The target is an SCP2 domain-containing protein from Deinococcus, possibly one domain of it: MEARKTATQFRGLLQRMLQLQTENSDGNNSQRSLLRAQAVVAFVHHEPELTLVLSGRGSSVEVNWELPPTPPDLIFELPTAEIAHRFWLGELNVMAAITSGQIRMRGNLLKAIALLPSAAGSQAAYRQAVLEESEPGEGAPLV

The starting binder is a helical minibinder of 64 residues: SNEEFEKEFLREEFQAKDEHTPELVDRMVELIEEIEKEEDEEERQKLMQELTEVFNELMELKQQ

Folding the sequences together gives this model.
């Protein structure tokens, strides 16, 4: 990877993804699935260091940028920028990546299996956010 | 229980036209329960590989 995002830049990208996700779908999107499961899911990135926490335990999905004192139901650890990028694009087979050790998942496996099918809306939103960031000709990292 | 809710959630997420989908969902649940009980790392890894294969098959069926 040539240019790596700063934490501020990556946070902005994920915030835009979350906004687009809300605007683009009423179906089985990941936000609805989190609320139905009353699940708290964390995504811990190390390149850059950035933690996203999504909580479905309230009446709407709450977004936090620090791990809560009470452990989330699921924690996905994404060790590199390339793995994180592929994860959010939907280009990483998450179950295979967990089994092979490319990413680490801690927490409730049943909830993980229940929530993964609804991730498609997040993938489309993330792709759109990346495209918006790259225009016109901005040097987005090759991920 | 939460487990029964999550099983029903799985059945809804993988509801597809293929007649084998309910059997595959049931197999996933069995594998998850076995993985949670298994103390041997090597055996747990084998169960995780099988779970991954069943999950990927269900995801492919869902996309049809």
């Amino acid at each position: 990877m040539e240019a790596r995002k700063t934490a501020t830049q990556f946070r902005g990208l994920l915030q835009r993804m979350l906004q687009l996700q809300t605007e683009n779908s009423d179906g089985n999107n990941s936000q609805r699935s989190l609320l139905r499961a009353q699940a708290v899911v964390a995504f811990v990135h190390h390149e850059p260091e950035l933690t996203l926490v999504l909580s479905g335990r309230g009446s709407s999905v709450e977004v936090n940028w620090e791990l809560p004192p009470t452990p989330p139901d699921l924690i996905f650890e994404l060790p590199t920028a390339e793995i994180a990028h592929r994860f959010w694009l939907g280009e990483l087979n998450v179950m295979a990546a967990i089994t092979s050790g490319q990413i680490r998942m801690r927490g409730n496996l049943l909830k993980a299996i229940a929530l993964l099918p609804s991730a498609a809306g997040s993938q489309a939103a993330y792709r759109q956010a990346v495209l918006e960031e790259s225009e016109p000709g901005e040097g987005a990292p090759l991920v | 229980s939460n487990e029964e809710f999550e099983k029903e959630f799985l059945r809804e997420e993988f509801q597809a036209k293929d007649e084998h989908t309910p059997e595959l969902v049931d197999r996933m649940v069995e594998l998850i329960e076995e993985i949670e009980k298994e103390e041997d790392e090597e055996e747990r890894q084998k169960l995780m590989q099988e779970l991954t294969e069943v999950f990927n098959e269900l995801m492919e069926l869902k996309q049809q």

The site is mostly helical. The target offers a nonpolar patch made of Met95, Ala96, Leu109, Leu110, Ile113, Ala114, Leu116 and Pro117, along with polar Ser33, Arg36, Asn93 and Thr99. Every structure and every change in binding described here is a prediction, not a measurement. Each step mutates the template, meaning the best design so far, and is compared with it.

Problem. Step 1 makes I32V in the binder's second helix, where Ile32 packs against the target's Leu109, Leu110 and Ile113. Is the prediction a gain, a loss or no change?

Solution. A gain, and the variant becomes the template. Val32, one carbon smaller, keeps both leucines but no longer reaches Ile113. It may fit a tight space more comfortably, though the contacts alone do not explain the gain.

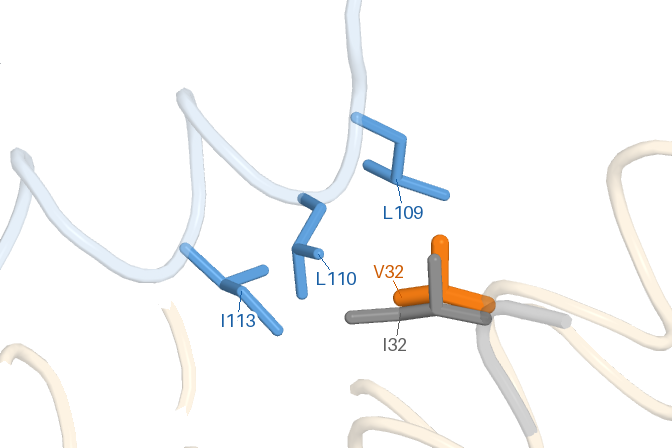
I32V beside the target's Leu109, Leu110 and Ile113, with the old side chain gray, the new one orange and target residues blue. Each close-up shows one of several predicted models, with close polar atoms joined by dashes; some don't hold up in repeat predictions, and the text doesn't count them.

Problem. Step 2 makes I35L one turn further along, where Ile35 rests on the target's Leu109. Tell me plainly whether this is expected to help or harm binding.

Solution. It is expected to harm, so Ile35 stays. Leu35 only grazes Leu109. The two side chains are equal in size but branch differently, so shape probably matters here as well as nonpolar character.

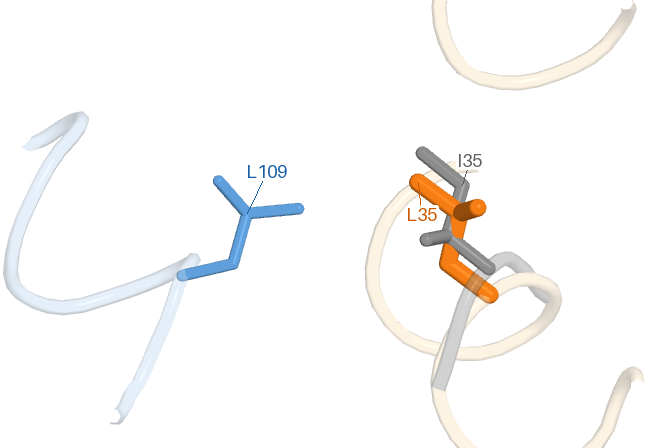
I35L with the target's Leu109.

Problem. Step 3 makes E36D in the second helix, where Glu36 has no lasting contact with the target. Is the variant modelled as a stronger binder than the template, or a weaker one?

Solution. Neither; predicted binding is about equal, and the template is unchanged. Asp36 also stays clear of the target, so shortening the side chain while keeping its charge seems to matter little.

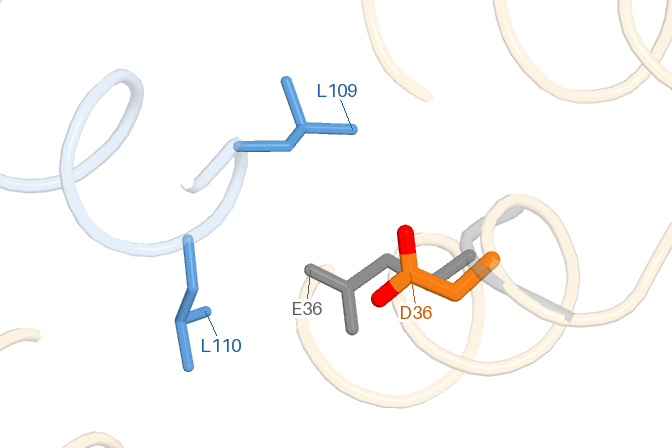
E36D, shown with the target's Leu109 and Leu110.

Problem. Step 4 combines L51M and K62E in the third helix. Leu51 packs on the target's Met95 and Leu109, and Lys62 on its Pro117. Is predicted binding lost?

Solution. Yes, it declines, and both mutations are dropped. Met51 keeps the old partners and adds Ile113, but Glu62 lets go of the target. In the first helix, Glu13 trades Pro117 for a hydrogen bond to the target's Ser33 and a salt bridge with Arg36, while Phe5 leaves Arg36 and Ala37. Either mutation could be responsible, and the new contacts evidently do not compensate.

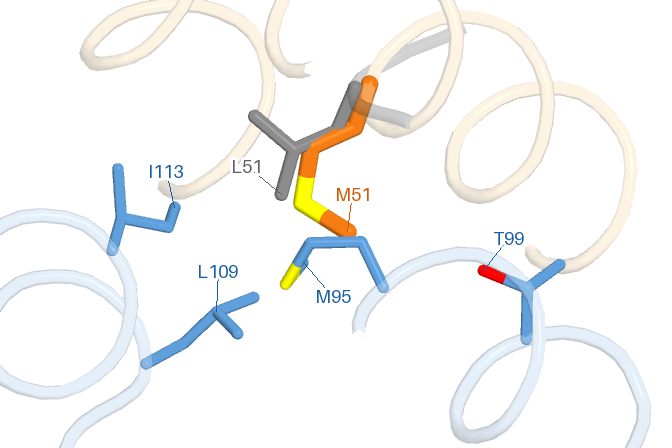
L51M among the target's Met95, Thr99, Leu109 and Ile113.

Problem. Step 5 pairs L10P with L51V. Leu10, in the first helix, lies on the target's Ile113 and Ala114, and Leu51 on Met95 and Leu109. May I ask whether this is bad news for predicted binding?

Solution. Yes, very bad news, and the template stands. The binder cannot be placed reliably, so there are no new contacts to read. Proline tends to break a helix and valine shortens a packing side chain, and either or both could undermine the fit.

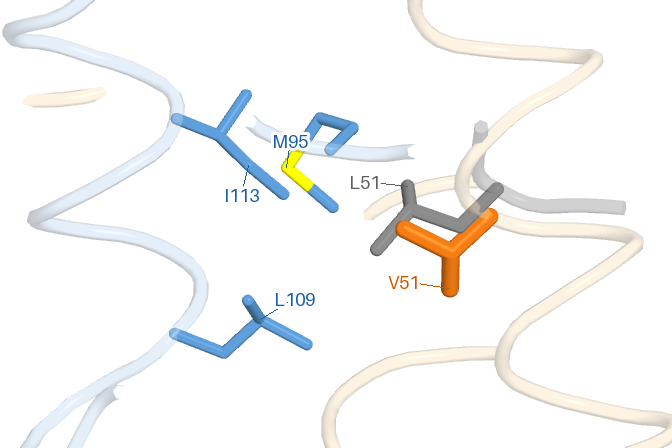
L51V with the target's Met95, Leu109 and Ile113.

Problem. Step 6 makes Q49Y and L51D in the third helix. Gln49 just brushes the target's Thr99, while Leu51 sits against Met95 and Leu109. Gain, loss or no change in computed binding?

Solution. A large loss, and neither mutation is kept. Again no trustworthy arrangement of the complex emerges. Burying a charged aspartate among nonpolar groups is the likelier cost, although the tyrosine's share is unknown.

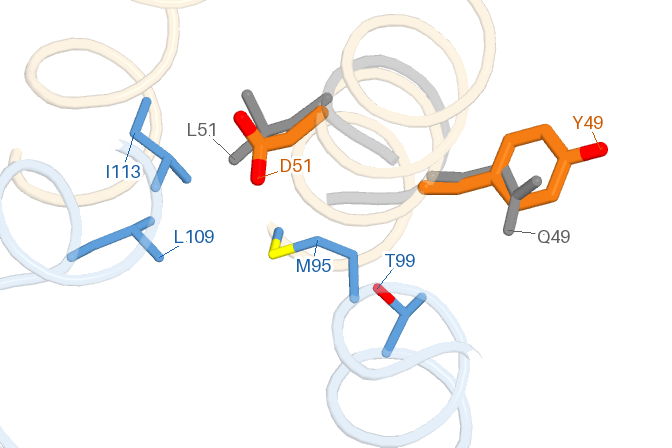
L51D and Q49Y laid onto the earlier design's pose, near the target's Met95, Thr99, Leu109 and Ile113.

Problem. Step 7 makes L10R alone, replacing the leucine that packs on the target's Ile113 and Ala114. Does the prediction say it helps or harms?

Solution. It harms predicted binding greatly, and Leu10 stays. Arg10 only skims Leu110, Ile113 and Ala114. The binder's Phe5 also loses the target's Arg36, and Phe9 loses Ser33. A long, charged side chain appears to suit this nonpolar spot poorly and to unsettle its neighbors.

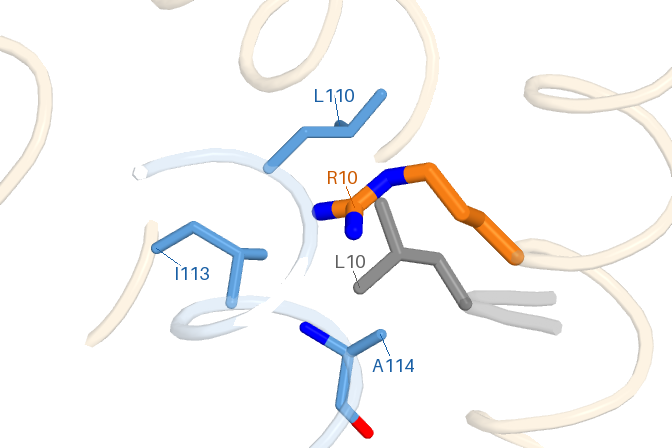
L10R beside the target's Leu110, Ile113 and Ala114.

Problem. Step 8 makes L10F, putting an aromatic ring where leucine meets the target's Ile113 and Ala114. Should we expect a stronger binder or a weaker one?

Solution. A much weaker one is predicted, and it is set aside. Phe10 packs on Leu110, Ile113 and Ala114, and the binder's Glu13 gains a salt bridge with the target's Arg36. However, Phe5 comes away from Arg36 and Ala37, and Phe9 from Ser33. The ring probably takes up too much room for the first helix to sit as before.

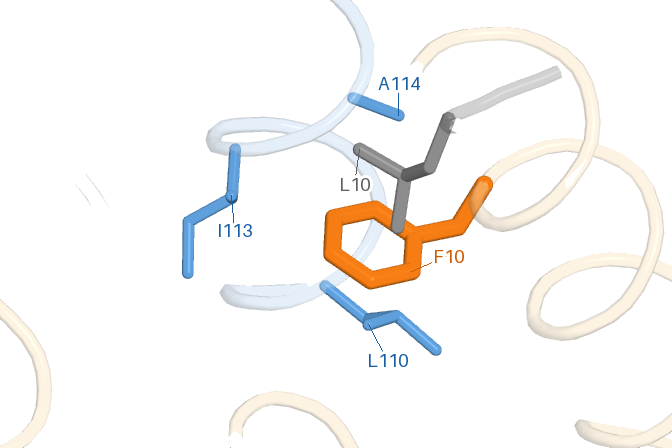
L10F with the target's Leu110, Ile113 and Ala114.

Problem. Step 9 makes T52W in the third helix. Thr52 packs on the target's Met95 and Ala96 and forms hydrogen bonds to Thr99 and the backbone of Met95. Is binding lost in the prediction?

Solution. Yes, predicted binding falls sharply, so Thr52 remains. Trp52 retains only the packing on Met95. The binder's Gln45 also loses its hydrogen bond to the Thr99 backbone, and Phe55 loses Met95. Tryptophan lacks threonine's hydroxyl, and its bulk likely pushes the neighbors off the surface.

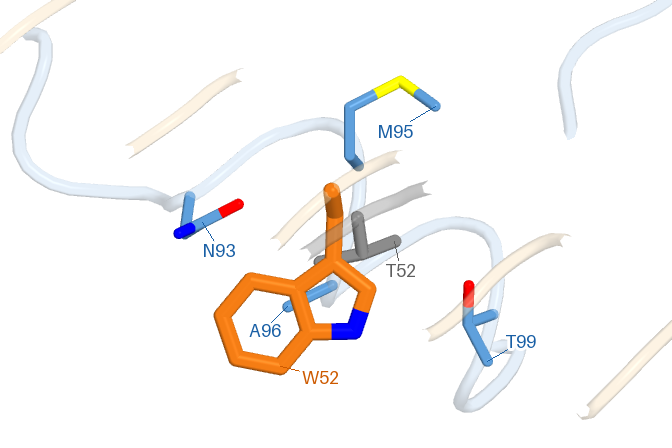
T52W among the target's Asn93, Met95, Ala96 and Thr99.

Problem. Step 10 combines E13Q and E36N. Glu13, in the first helix, packs on the target's Pro117, and Glu36 has no regular partner on the target. Would you say this is bad news for computed binding?

Solution. No, it is good news, and both mutations enter the template. Gln13 still packs on Pro117 and Asn36 remains out of contact, so the contacts offer no explanation. Removing negative charge from a very acidic binder may help, but neither mutation can be credited separately.

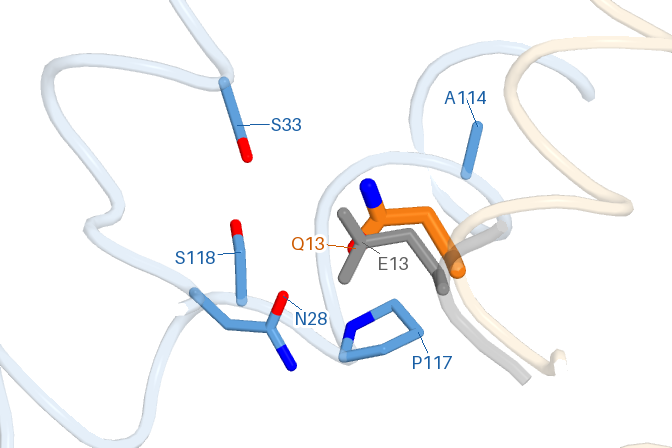
E13Q near the target's Ser33, Ala114, Pro117 and Ser118.

Problem. Step 11 makes Q49N, shortening the glutamine that lightly touches the target's Thr99. Is a gain, a loss or no change predicted?

Solution. Essentially no change, and the template keeps Gln49. Asn49 touches Thr99 just as lightly, which suggests that this position contributes little.

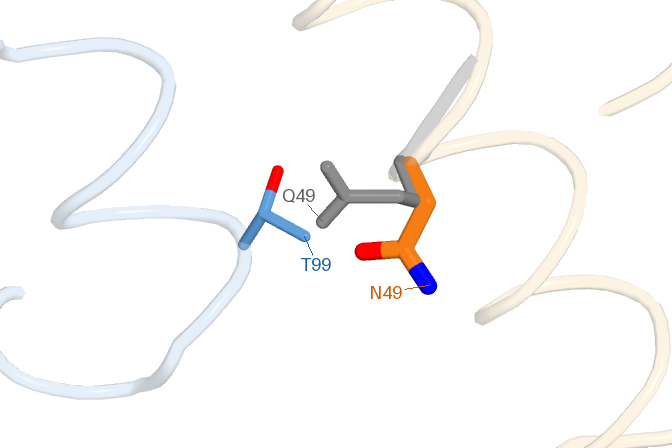
Q49N beside the target's Thr99.

Problem. Step 12 makes Q49H at the same glancing contact with the target's Thr99. Tell me whether it helps or harms modelled binding.

Solution. Neither, really, and the template is unchanged. His49 does settle against Thr99, but a closer contact at the edge of an interface need not bring a benefit.

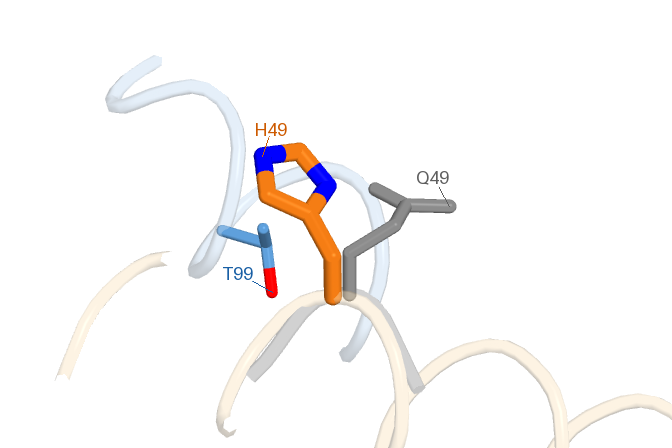
Q49H beside the target's Thr99.

Problem. Step 13 pairs I35T with L51V. Ile35 packs on the target's Leu109, and in this template Leu51 meets Met95, Leu109 and Ile113. Which better describes the prediction, a stronger binder or a weaker one?

Solution. A weaker one, and both mutations are discarded. Thr35 makes no stable contact, and Val51 only brushes Met95 and Ile113. The binder's Met48 now packs on Leu109, apparently without making up the difference. Both side chains have shrunk, so thinner cover of the nonpolar patch is a plausible shared cause.

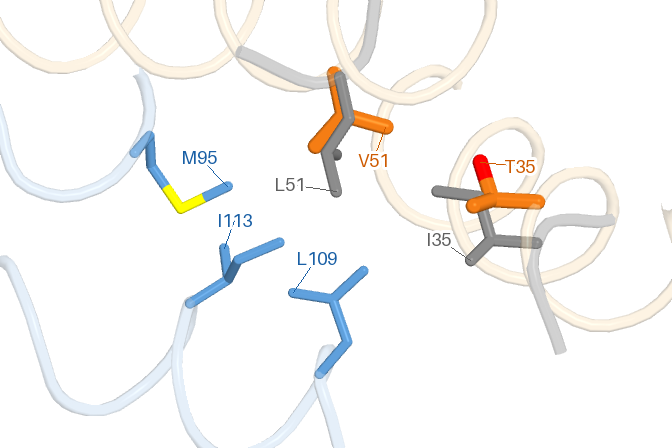
L51V and I35T with the target's Met95, Leu109 and Ile113.

Problem. Step 14 makes L10Y, again replacing the leucine on the target's Ile113 and Ala114. Is binding expected to be lost?

Solution. Yes, a steep decline is predicted, and Leu10 is retained. Tyr10 packs on Leu110 and Ala114 and forms a hydrogen bond to the Leu110 backbone, but gives up Ile113. The binder's Thr52 also loses its bond to the Met95 backbone. As with arginine and phenylalanine, the replacement seems too large for a space that leucine fits.

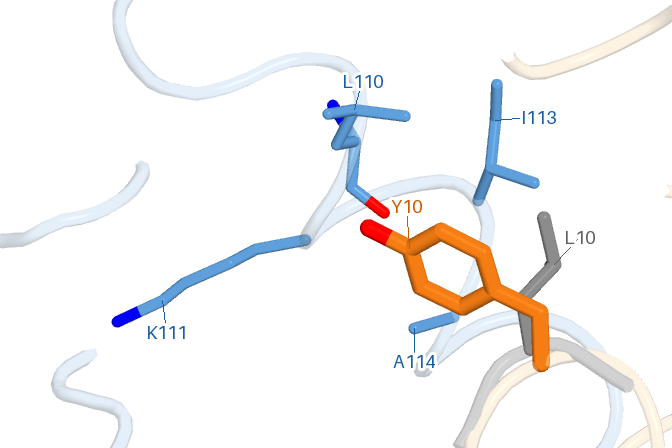
L10Y near the target's Leu110, Lys111, Ile113 and Ala114.

Problem. Step 15 combines V29Y and Q49N. Val29, in the second helix, only just reaches the target's Leu110, and Gln49 grazes Thr99. If you don't mind my asking, is this bad news for predicted binding?

Solution. No, it is good news, and the pair joins the template. Tyr29 packs on Leu110, while Asn49 still only grazes Thr99. The binder's Phe9 gains the target's Ala37, and Gln13 gains Ala114 and a hydrogen bond to Ser33, although Glu6 leaves Lys111 and Phe55 leaves Pro117. Q49N alone made little difference to the same template, so the tyrosine probably supplies the gain by bridging a gap that valine left open.

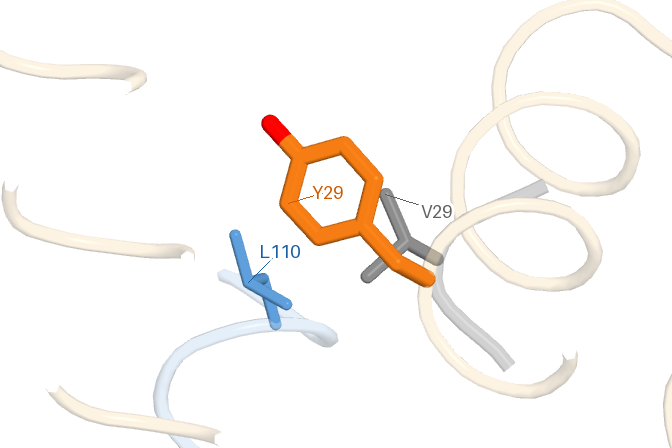
V29Y with the target's Leu110.

Problem. Step 16 makes F5Y and L51F. Phe5, in the first helix, lies against the target's Arg36 and Ala37, and Leu51 against the patch around Met95 and Leu109. Gain, loss or no change in the prediction?

Solution. A large loss, and the template stands. The variant has no dependable modelled position on the target. A rigid ring at position 51 may crowd the patch, but the added hydroxyl at position 5 cannot be ruled out.

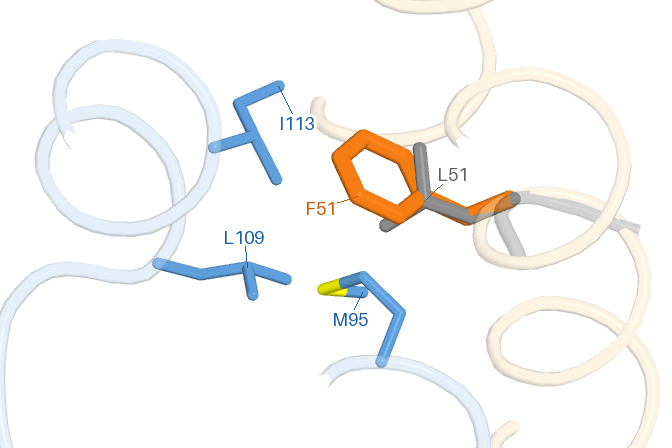
L51F laid onto the earlier design's pose, with the target's Met95, Leu109 and Ile113.

Problem. Step 17 makes P22D at the start of the second helix, where Pro22 has no sustained contact with the target. Plainly, is it predicted to help or harm?

Solution. It is predicted to help, and Asp22 is carried forward. The aspartate does not engage the target either, so contacts cannot account for the result. A negative charge often suits the beginning of a helix, and the effect may come through the binder's own fold.

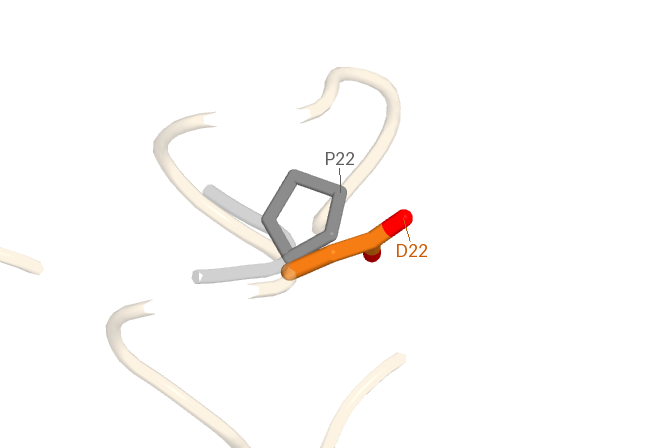
P22D, with no target residue close enough to be drawn.

Problem. Step 18 combines Y29W and L51I. Tyr29 packs on the target's Leu110, and Leu51 on Met95, Leu109 and Ile113. Is the variant computed to be a stronger binder or a weaker one?

Solution. Neither; it is predicted to bind about as well, and the template is kept. Trp29 makes only slight contact with Leu110, and Ile51 packs on Ile113 alone. The reduced packing does not explain the even result, which warns against judging by contacts alone.

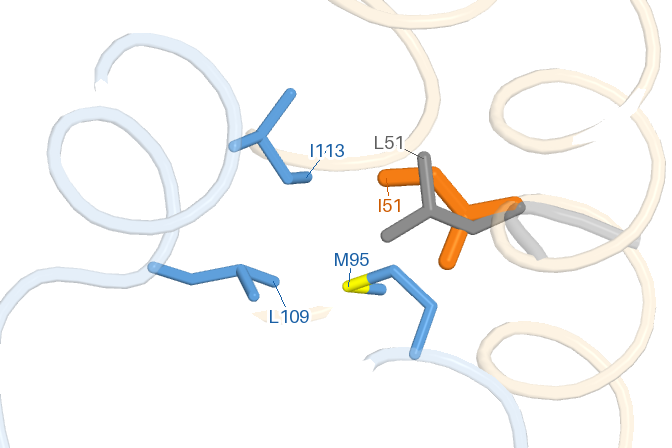
L51I with the target's Met95, Leu109 and Ile113.

The best design overall comes from step 17 and carries E13Q, P22D, V29Y, I32V, E36N and Q49N. It is predicted to bind far better than the starting design, with a confidently modelled interface.

Its sequence is: SNEEFEKEFLREQFQAKDEHTDELVDRMYELVEEINKEEDEEERQKLMNELTEVFNELMELKQQ

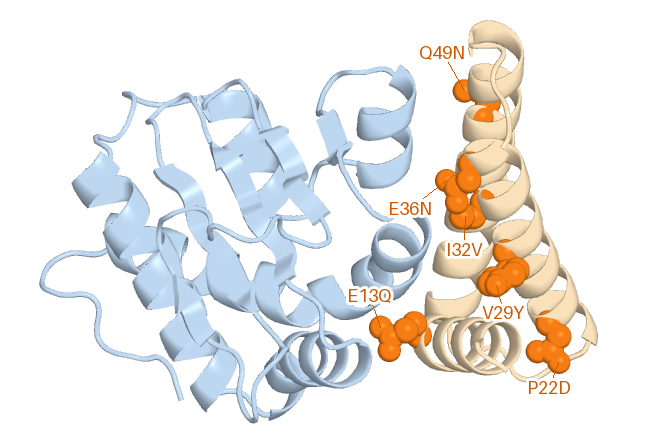
The whole final complex, with the target pale blue, the binder pale orange and the side chains that differ from the start as orange spheres.

For this target, the predictions favor closely fitted nonpolar side chains over the patch from Met95 to Pro117. That means leucine at binder position 10, against the target's Leu110, Ile113 and Ala114, with Val32 and Ile35 on Leu109 and Tyr29 on Leu110. Leucine is also the safest choice at 51, against Met95, Leu109 and Ile113, though it was only ever changed alongside another residue, and isoleucine was tolerated in one pair. The binder's Phe9, Phe14, Met28, Phe55 and Met59 complete the modelled packing but were not varied.

Among polar contacts, the predictions favor a small hydrogen-bonding threonine at 52, facing the target's Thr99. The final model also links the binder's Glu12 to Arg36, Gln13 to Ser33, Gln45 to the Thr99 backbone and Asn56 to Asn93. Position 49 accepts several polar side chains, and aspartate is favored at 22, away from the interface. The predictions argue against rings or arginine at 10, tryptophan at 52 and leucine at 35, and, less certainly, against proline at 10 and a charged, small or aromatic residue at 51.